Engineer: The target is a bacterial DUF4258 domain-containing protein, or possibly one domain of it: MTFPVLVQSQLDGLVRLTRERWKHIEEKIQKGERRPDITMITQTLKDPEEIRASNHDPEVHLYYRAYGSRWSVVVIKHDPHGSFVLTAYMADRVKQGGLLWRKS

The starting design is a 68-residue minibinder: MTAEEFLSRTVALESKYAGRTTREDVINLFRAILESPGGRSMIRKWAKKFGVTEEEALRFAREVVERN

Backbone model:
């Protein structure tokens, strides 16, 4: 796998998934946590159901995409140089943040 | 600024914000950016940060990728 992975996002342009950020997610998967893999992260950034702003950091957006009864959540951060994936996880509900964008 | 200097400073910048980053990672990043429709916007931000023009930054990125 070649890093960083660049993904064209719905609202935030190119988002990079760096080797170190993916390593942290992968380590959680290897410990048994259910987390989005790279395919799901890519899909969630490209074709989310909703995008919300973090209540705690205006430079952080949360991309939500439904997968059955659960949600893939990709958390990105903006920095002066572009956007990158902070983390990703599975959730039972869309809970956080002010709505920035909704599909349809 | 030279293409080598542009590469080195980009490695430092990525390491500071997005986590541990190698020279190979940045070469791959430049290649992906040059192939992507939105990559110009990202290059523009870096050009501004480094005090060079967008055209100079694109040229440096191309040189880095070509030398590989």

Where do they meet?

Analyst: Binder helix 1 lies against target Arg16, Thr18, Asp79, His81 and Phe84. Helix 2 covers target Thr2, Pro4, Leu6 and Arg19, and helix 3 reaches target Leu14 and His81. All structures and binding outcomes here are computed, not measured. Each trial is compared with the template, the best design so far.

Engineer: Trial 1 swaps G19K and N28L into the binder. Loop residue Gly19 grazes target Glu20, and Asn28 in helix 2 rests on target Thr2. Estimate whether the pair improves, impairs or maintains binding.

Analyst: Likely impairs, severely. No reliable pose emerges, so the template stays. The loop may need glycine's flexibility, or position 28 a polar group, but the effects can't be separated.

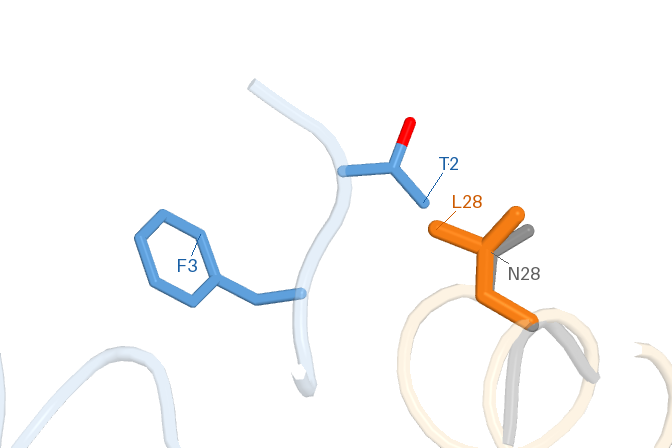
N28L, laid onto the earlier design's pose near target Thr2 and Phe3, with the old side chain gray, the new one orange and target residues blue. The close-ups each come from a single predicted structure, whose polar contacts are dashed; the text follows the consensus of the predictions, so the two can differ.

Engineer: Trial 2 makes R20N and A32Q. The loop's Arg20 has a backbone hydrogen bond to target Glu20, and Ala32 in helix 2 touches target Leu6. Hypothetically, would these make binding worse or better?

Analyst: Much better, by prediction, and both enter the template. Asn20 keeps the backbone bond. Gln32 still meets target Leu6, and hydrogen-bonds to the backbone of target Pro4. Binder Ala18 and Asn28 gain backbone-mediated bonds to target Arg21 and Phe3, respectively, while binder Ser36 leaves target Leu14. Satisfying the target's exposed backbone plausibly helps, though neither swap is isolated.

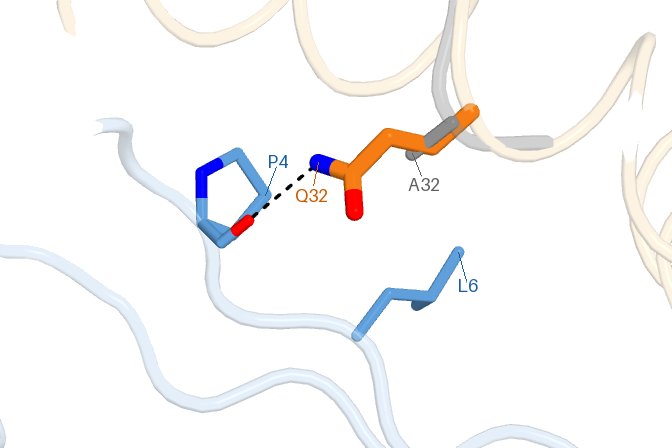
A32Q with target Pro4 and Leu6.

Engineer: Trial 3 is D25N. Asp25 in helix 2 touches target Phe3 and forms a salt bridge with target Arg19. What's the verdict?

Analyst: Strongly unfavourable, with far weaker predicted binding and no dependable pose. It is dropped. Asparagine is nearly the same shape but neutral, which suggests that the charge facing target Arg19 matters.

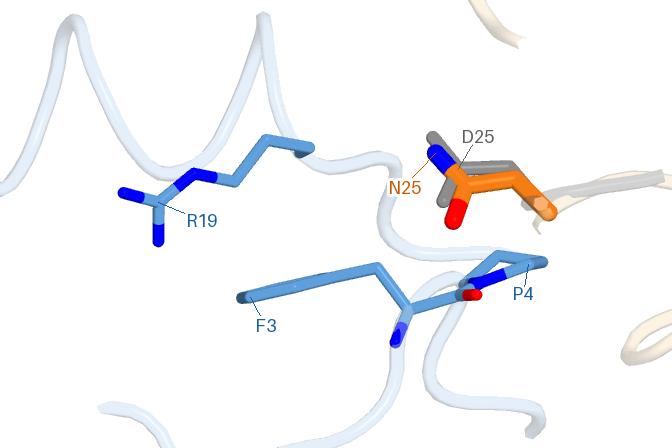
D25N with target Phe3, Pro4 and Arg19.

Engineer: Trial 4 is W46Y, in helix 3, where Trp46 lies against target His81. Does the binder bind better with it?

Analyst: No, about the same in the prediction, so Trp46 stays. Tyrosine also meets target His81, and binder Tyr17 picks up contact there. Either aromatic seems able to cover the histidine.

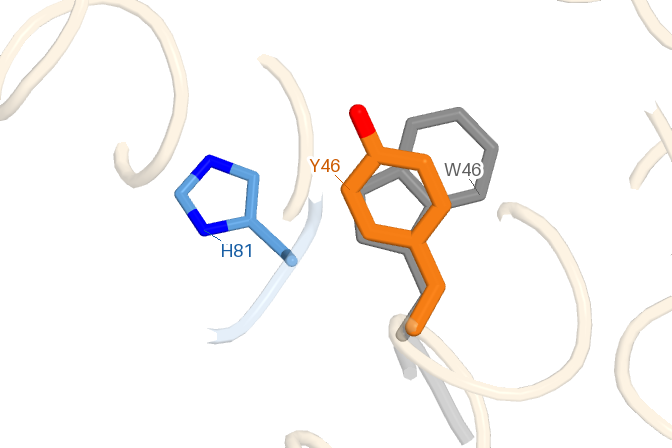
W46Y with target His81.

Engineer: Trial 5 is T10H. Thr10, in helix 1, has no lasting contact with the target. Quick sanity check: gain, loss or wash?

Analyst: A predicted gain, and His10 joins the template. It reaches target His81. Binder Trp46 now hydrogen-bonds to that residue's backbone, while binder Ile33 and Met42 touch target Leu6 and Gly82, respectively. The larger ring may help seat the target's His81 loop.

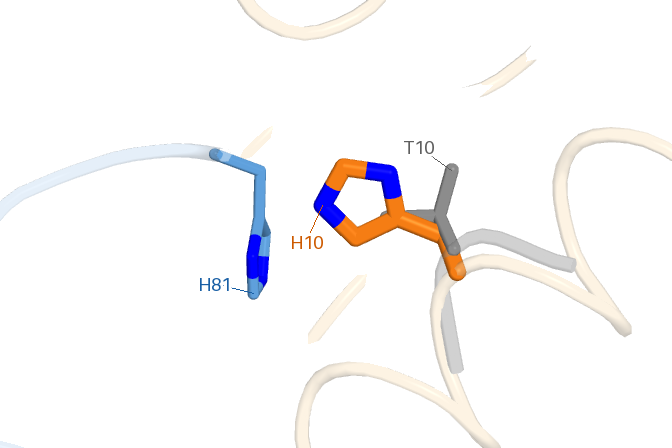
T10H with target His81.

Engineer: Trial 6 tries W46Y on this template, where Trp46 both touches target His81 and bonds to its backbone. Would you estimate that it improves, impairs or maintains binding?

Analyst: Likely impairs, so it isn't kept. Tyr46 retains the packing without the hydrogen bond. Binder Leu29 gains target Leu6, but the Ile33 and Met42 contacts just described disappear. The cost may come from this wider shift rather than the bond alone.

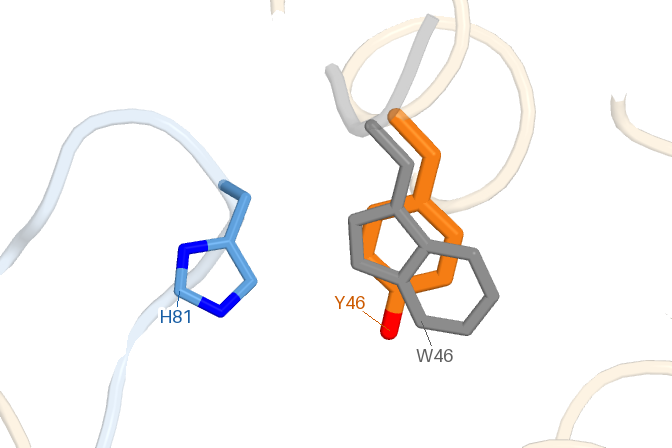
W46Y beside target His81.

Engineer: Trial 7 combines F30Y, I33V and K49T. In helix 2, Phe30 makes no regular target contact and Ile33 touches target Leu6. Lys49 in helix 3 lies on target Pro80 and His81. Hypothetically, worse or better?

Analyst: Better, as modelled, and all three carry forward. Tyr30 stays off the target, and Val33 only brushes target Leu6. Thr49 touches target His81 and hydrogen-bonds to the backbone of target Pro80. Binder Tyr17 and Ser36 regain target His81 and Leu14, respectively. Binder His10 loses its packing, Ala18 its bond to target Arg21, and Met42 its contact with target Gly82. A short hydroxyl side chain may suit this loop, but the credit belongs to the set.

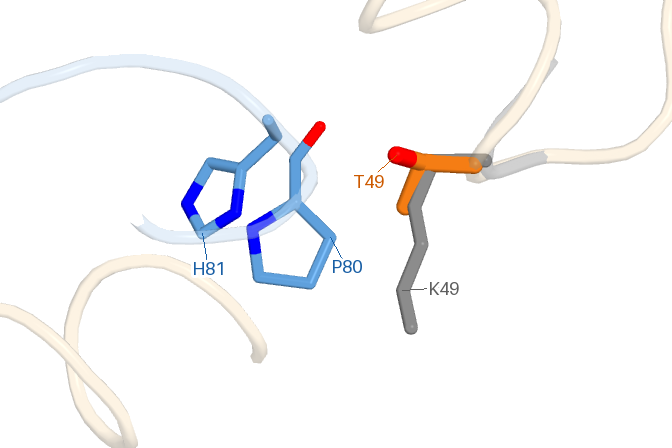
K49T with target Pro80 and His81.

Engineer: Trial 8 is L29V. Leu29 in helix 2 sits against target Pro4. What's the verdict?

Analyst: Very unfavourable, with much weaker binding expected. Leu29 stays. Valine touches both target Pro4 and Leu6, so the contacts don't explain the drop. Being shorter and branched near the backbone, it may fill the space poorly or destabilize the helix.

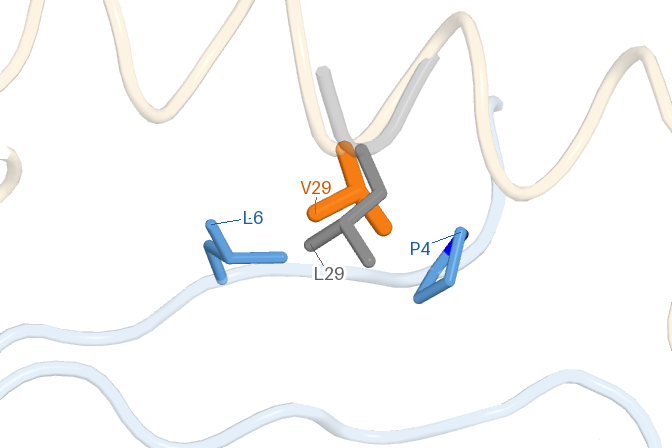
L29V with target Pro4 and Leu6.

Engineer: Trial 9 makes G39R and K45S in helix 3. Gly39 skims target Leu14, and Lys45 rests on target His81. Is binding better with these?

Analyst: No, predicted to be worse, and neither is kept. Arg39 still only skims target Leu14, and Ser45 still touches target His81. Serine may cover the ring less fully, but the contacts reveal no clear cause.

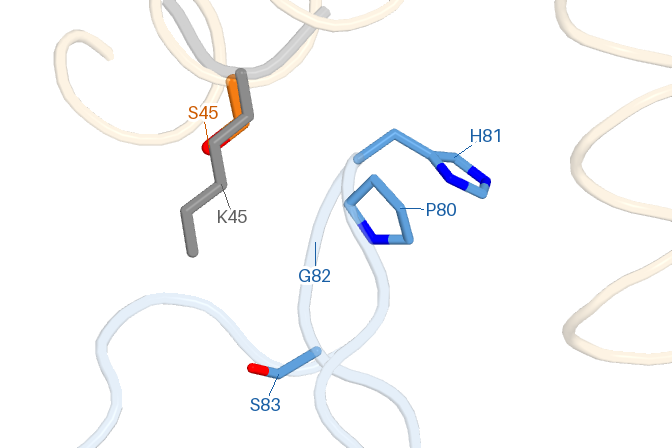
K45S with target Pro80, His81, Gly82 and Ser83.

Engineer: Trial 10 is I27V. Ile27 in helix 2 has no persistent target contact. Gain, loss or wash?

Analyst: A predicted wash, leaving the template as it is. Val27 also stays off the target, so trimming a methyl group probably matters little here.

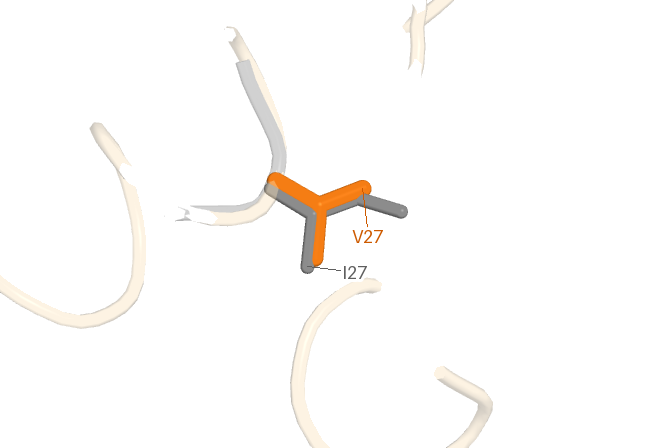
I27V, with no target residue close enough to be drawn.

Engineer: Trial 11 combines N20Q, S36A and W46Y. Asn20 has its backbone bond to target Glu20, loop residue Ser36 touches target Leu14, and Trp46 packs and bonds at target His81. Estimate the effect on binding.

Analyst: Likely maintains it, and none is adopted. Gln20 and Ala36 preserve their contacts, while Tyr46 keeps only the packing. Binder Pro37 gains a backbone bond to target Gln8, and binder Thr49 loses its bond to target Pro80. These changes may offset each other.

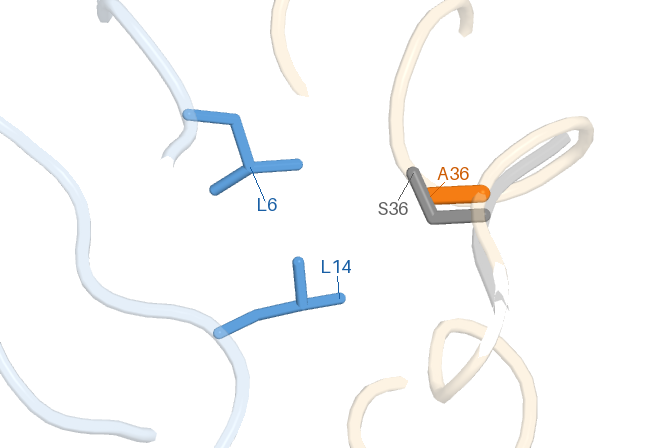
S36A with target Leu6 and Leu14.

Engineer: Trial 12 makes just N20Q and W46Y, at the same contacts with target Glu20 and His81. Hypothetically, worse or better?

Analyst: Neither, by prediction, so the template holds. Tyr46 again packs without the bond, and binder Leu29 adds target Leu6. Position 20 bonds to target Glu20 as arginine, asparagine or glutamine, as befits a backbone interaction.

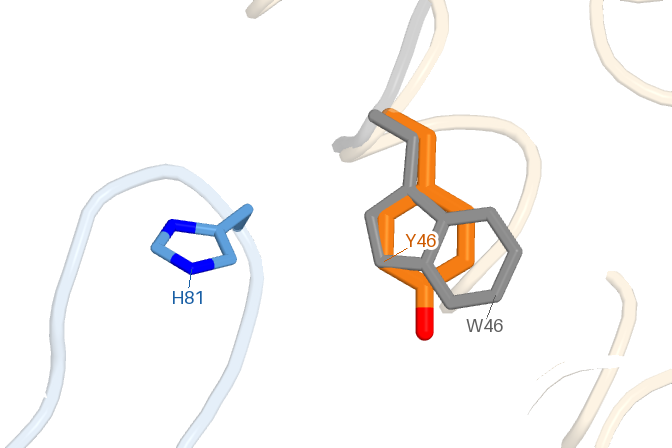
W46Y next to target His81.

Engineer: Trial 13 is W46Y alone, replacing the tryptophan that touches and bonds to target His81. What's the verdict on this template?

Analyst: Neutral. Predicted binding is about unchanged, and Trp46 remains. Tyr46 keeps the packing, positions 46 and 49 lose their hydrogen bonds, and binder Leu29 gains target Leu6. Tryptophan's bond appears dispensable here, so the cost in trial 6 probably depends on the surrounding residues.

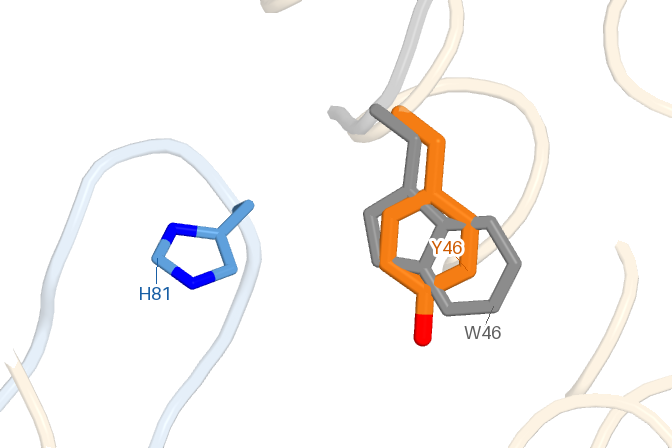
W46Y and target His81.

Engineer: Trial 14 pairs A18Y with D25E. Ala18 in helix 1 touches target Thr18 and Phe84, with a backbone bond to the threonine. Asp25 forms its salt bridge with target Arg19. Does the binder bind better?

Analyst: No, far worse in the prediction, and both are discarded. Tyr18 hydrogen-bonds to target Arg16, Asp79 and His81, but loses the bond to target Thr18. Binder Glu14 loses its packing on target Arg16 and its bond to target His81, and binder Tyr17 leaves target Asp79. Glu25 keeps the salt bridge. The bulky ring may displace its neighbours, though the longer acid could also be responsible.

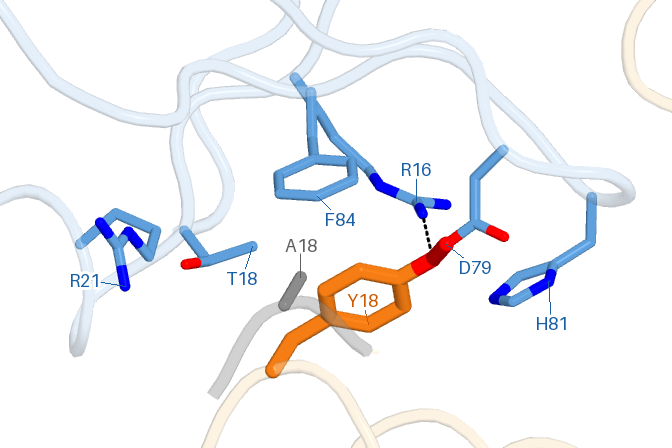
A18Y with target Arg16, Thr18, Arg21, Asp79, His81 and Phe84.

Engineer: Trial 15 makes T22P, in the loop before helix 2, and V26Q, within that helix. Neither old residue consistently touches the target. Gain, loss or wash?

Analyst: A predicted gain, and both join the template. Pro22 just brushes target Arg19, Gln26 stays off the target, and binder Leu29 adds target Leu6. The contacts explain little. Proline might stiffen the loop, and glutamine generally suits helices better than valine does.

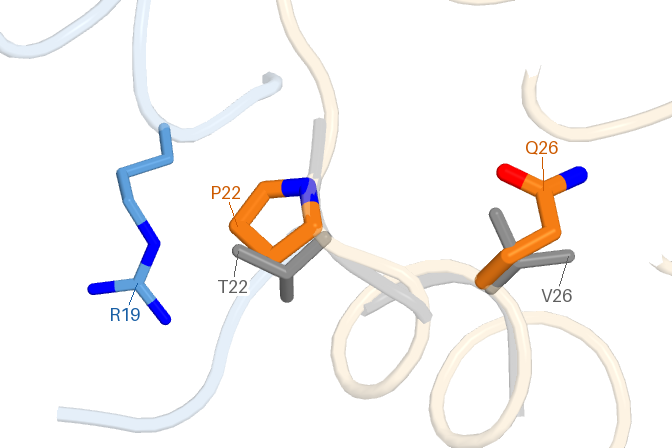
T22P and V26Q with target Arg19.

Engineer: Trial 16 combines H10S, D25F and N28F. His10 grazes target His81. Asp25 touches target Phe3 and pairs with target Arg19. Asn28 touches target Thr2 and bonds to the backbone of target Phe3. Estimate whether these improve, impair or maintain binding.

Analyst: Likely impair, heavily. No trustworthy pose remains, and the swaps are rejected. Phenylalanine can supply neither the charge nor the side-chain hydrogen bond, which fits trials 1 and 3, although no swap is isolated here.

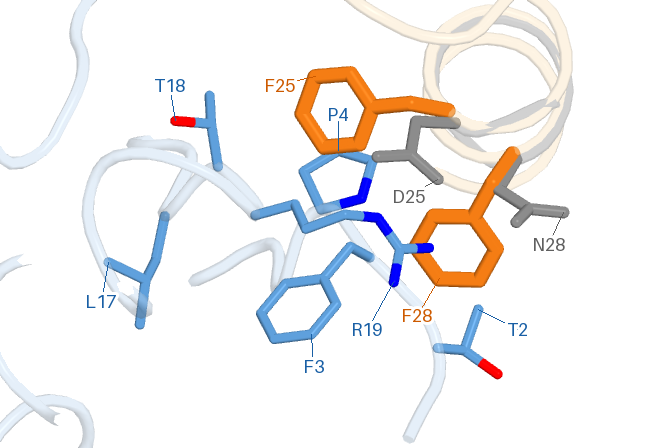
D25F and N28F, laid onto the earlier design's pose, with target Thr2, Phe3, Pro4, Leu17, Thr18 and Arg19.

Engineer: Which design comes out best overall?

Analyst: The template from trial 15, carrying T10H, R20N, T22P, V26Q, F30Y, A32Q, I33V and K49T. It is predicted to bind far better than the start, with a confidently modelled interface: MTAEEFLSRHVALESKYAGNTPREDQINLYRQVLESPGGRSMIRKWAKTFGVTEEEALRFAREVVERN

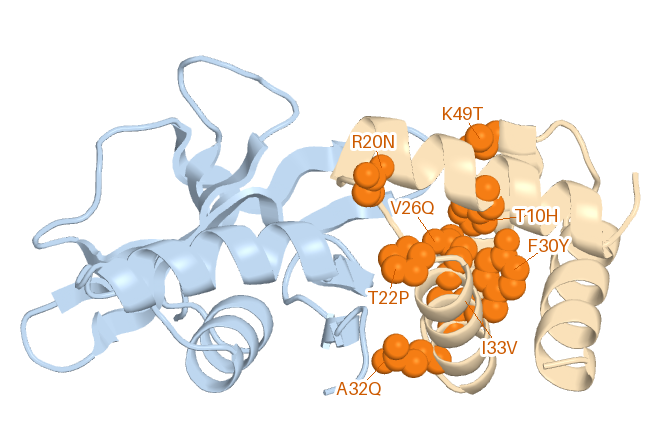
The whole final complex, with the target pale blue, the binder pale orange and side chains that differ from the start as orange spheres.

Engineer: So what does this target want from a binder?

Analyst: The predictions favor aspartate at binder position 25, facing target Arg19, and leucine at 29, over target Pro4 and Leu6. Those have the clearest single-swap support. The best design also offers polar side chains to the target's backbone: Asn28 to Phe3, Gln32 to Pro4 and Thr49 to Pro80.

Target His81 is surrounded by binder Leu13, Tyr17, Lys45 and an aromatic at 46, where tryptophan is safer than tyrosine. Histidine at binder position 10 helps when introduced, though its contact later fades. Binder Glu14 pairs with target Arg16, and a small Ala18 fits against target Thr18 and Phe84.

The predictions argue against removing the charge at binder position 25 or shortening Leu29 to valine. Less certainly, because these swaps come in combinations, they disfavor bulk at 18 or 19, hydrophobic residues at 28, and arginine at 39 together with serine at 45.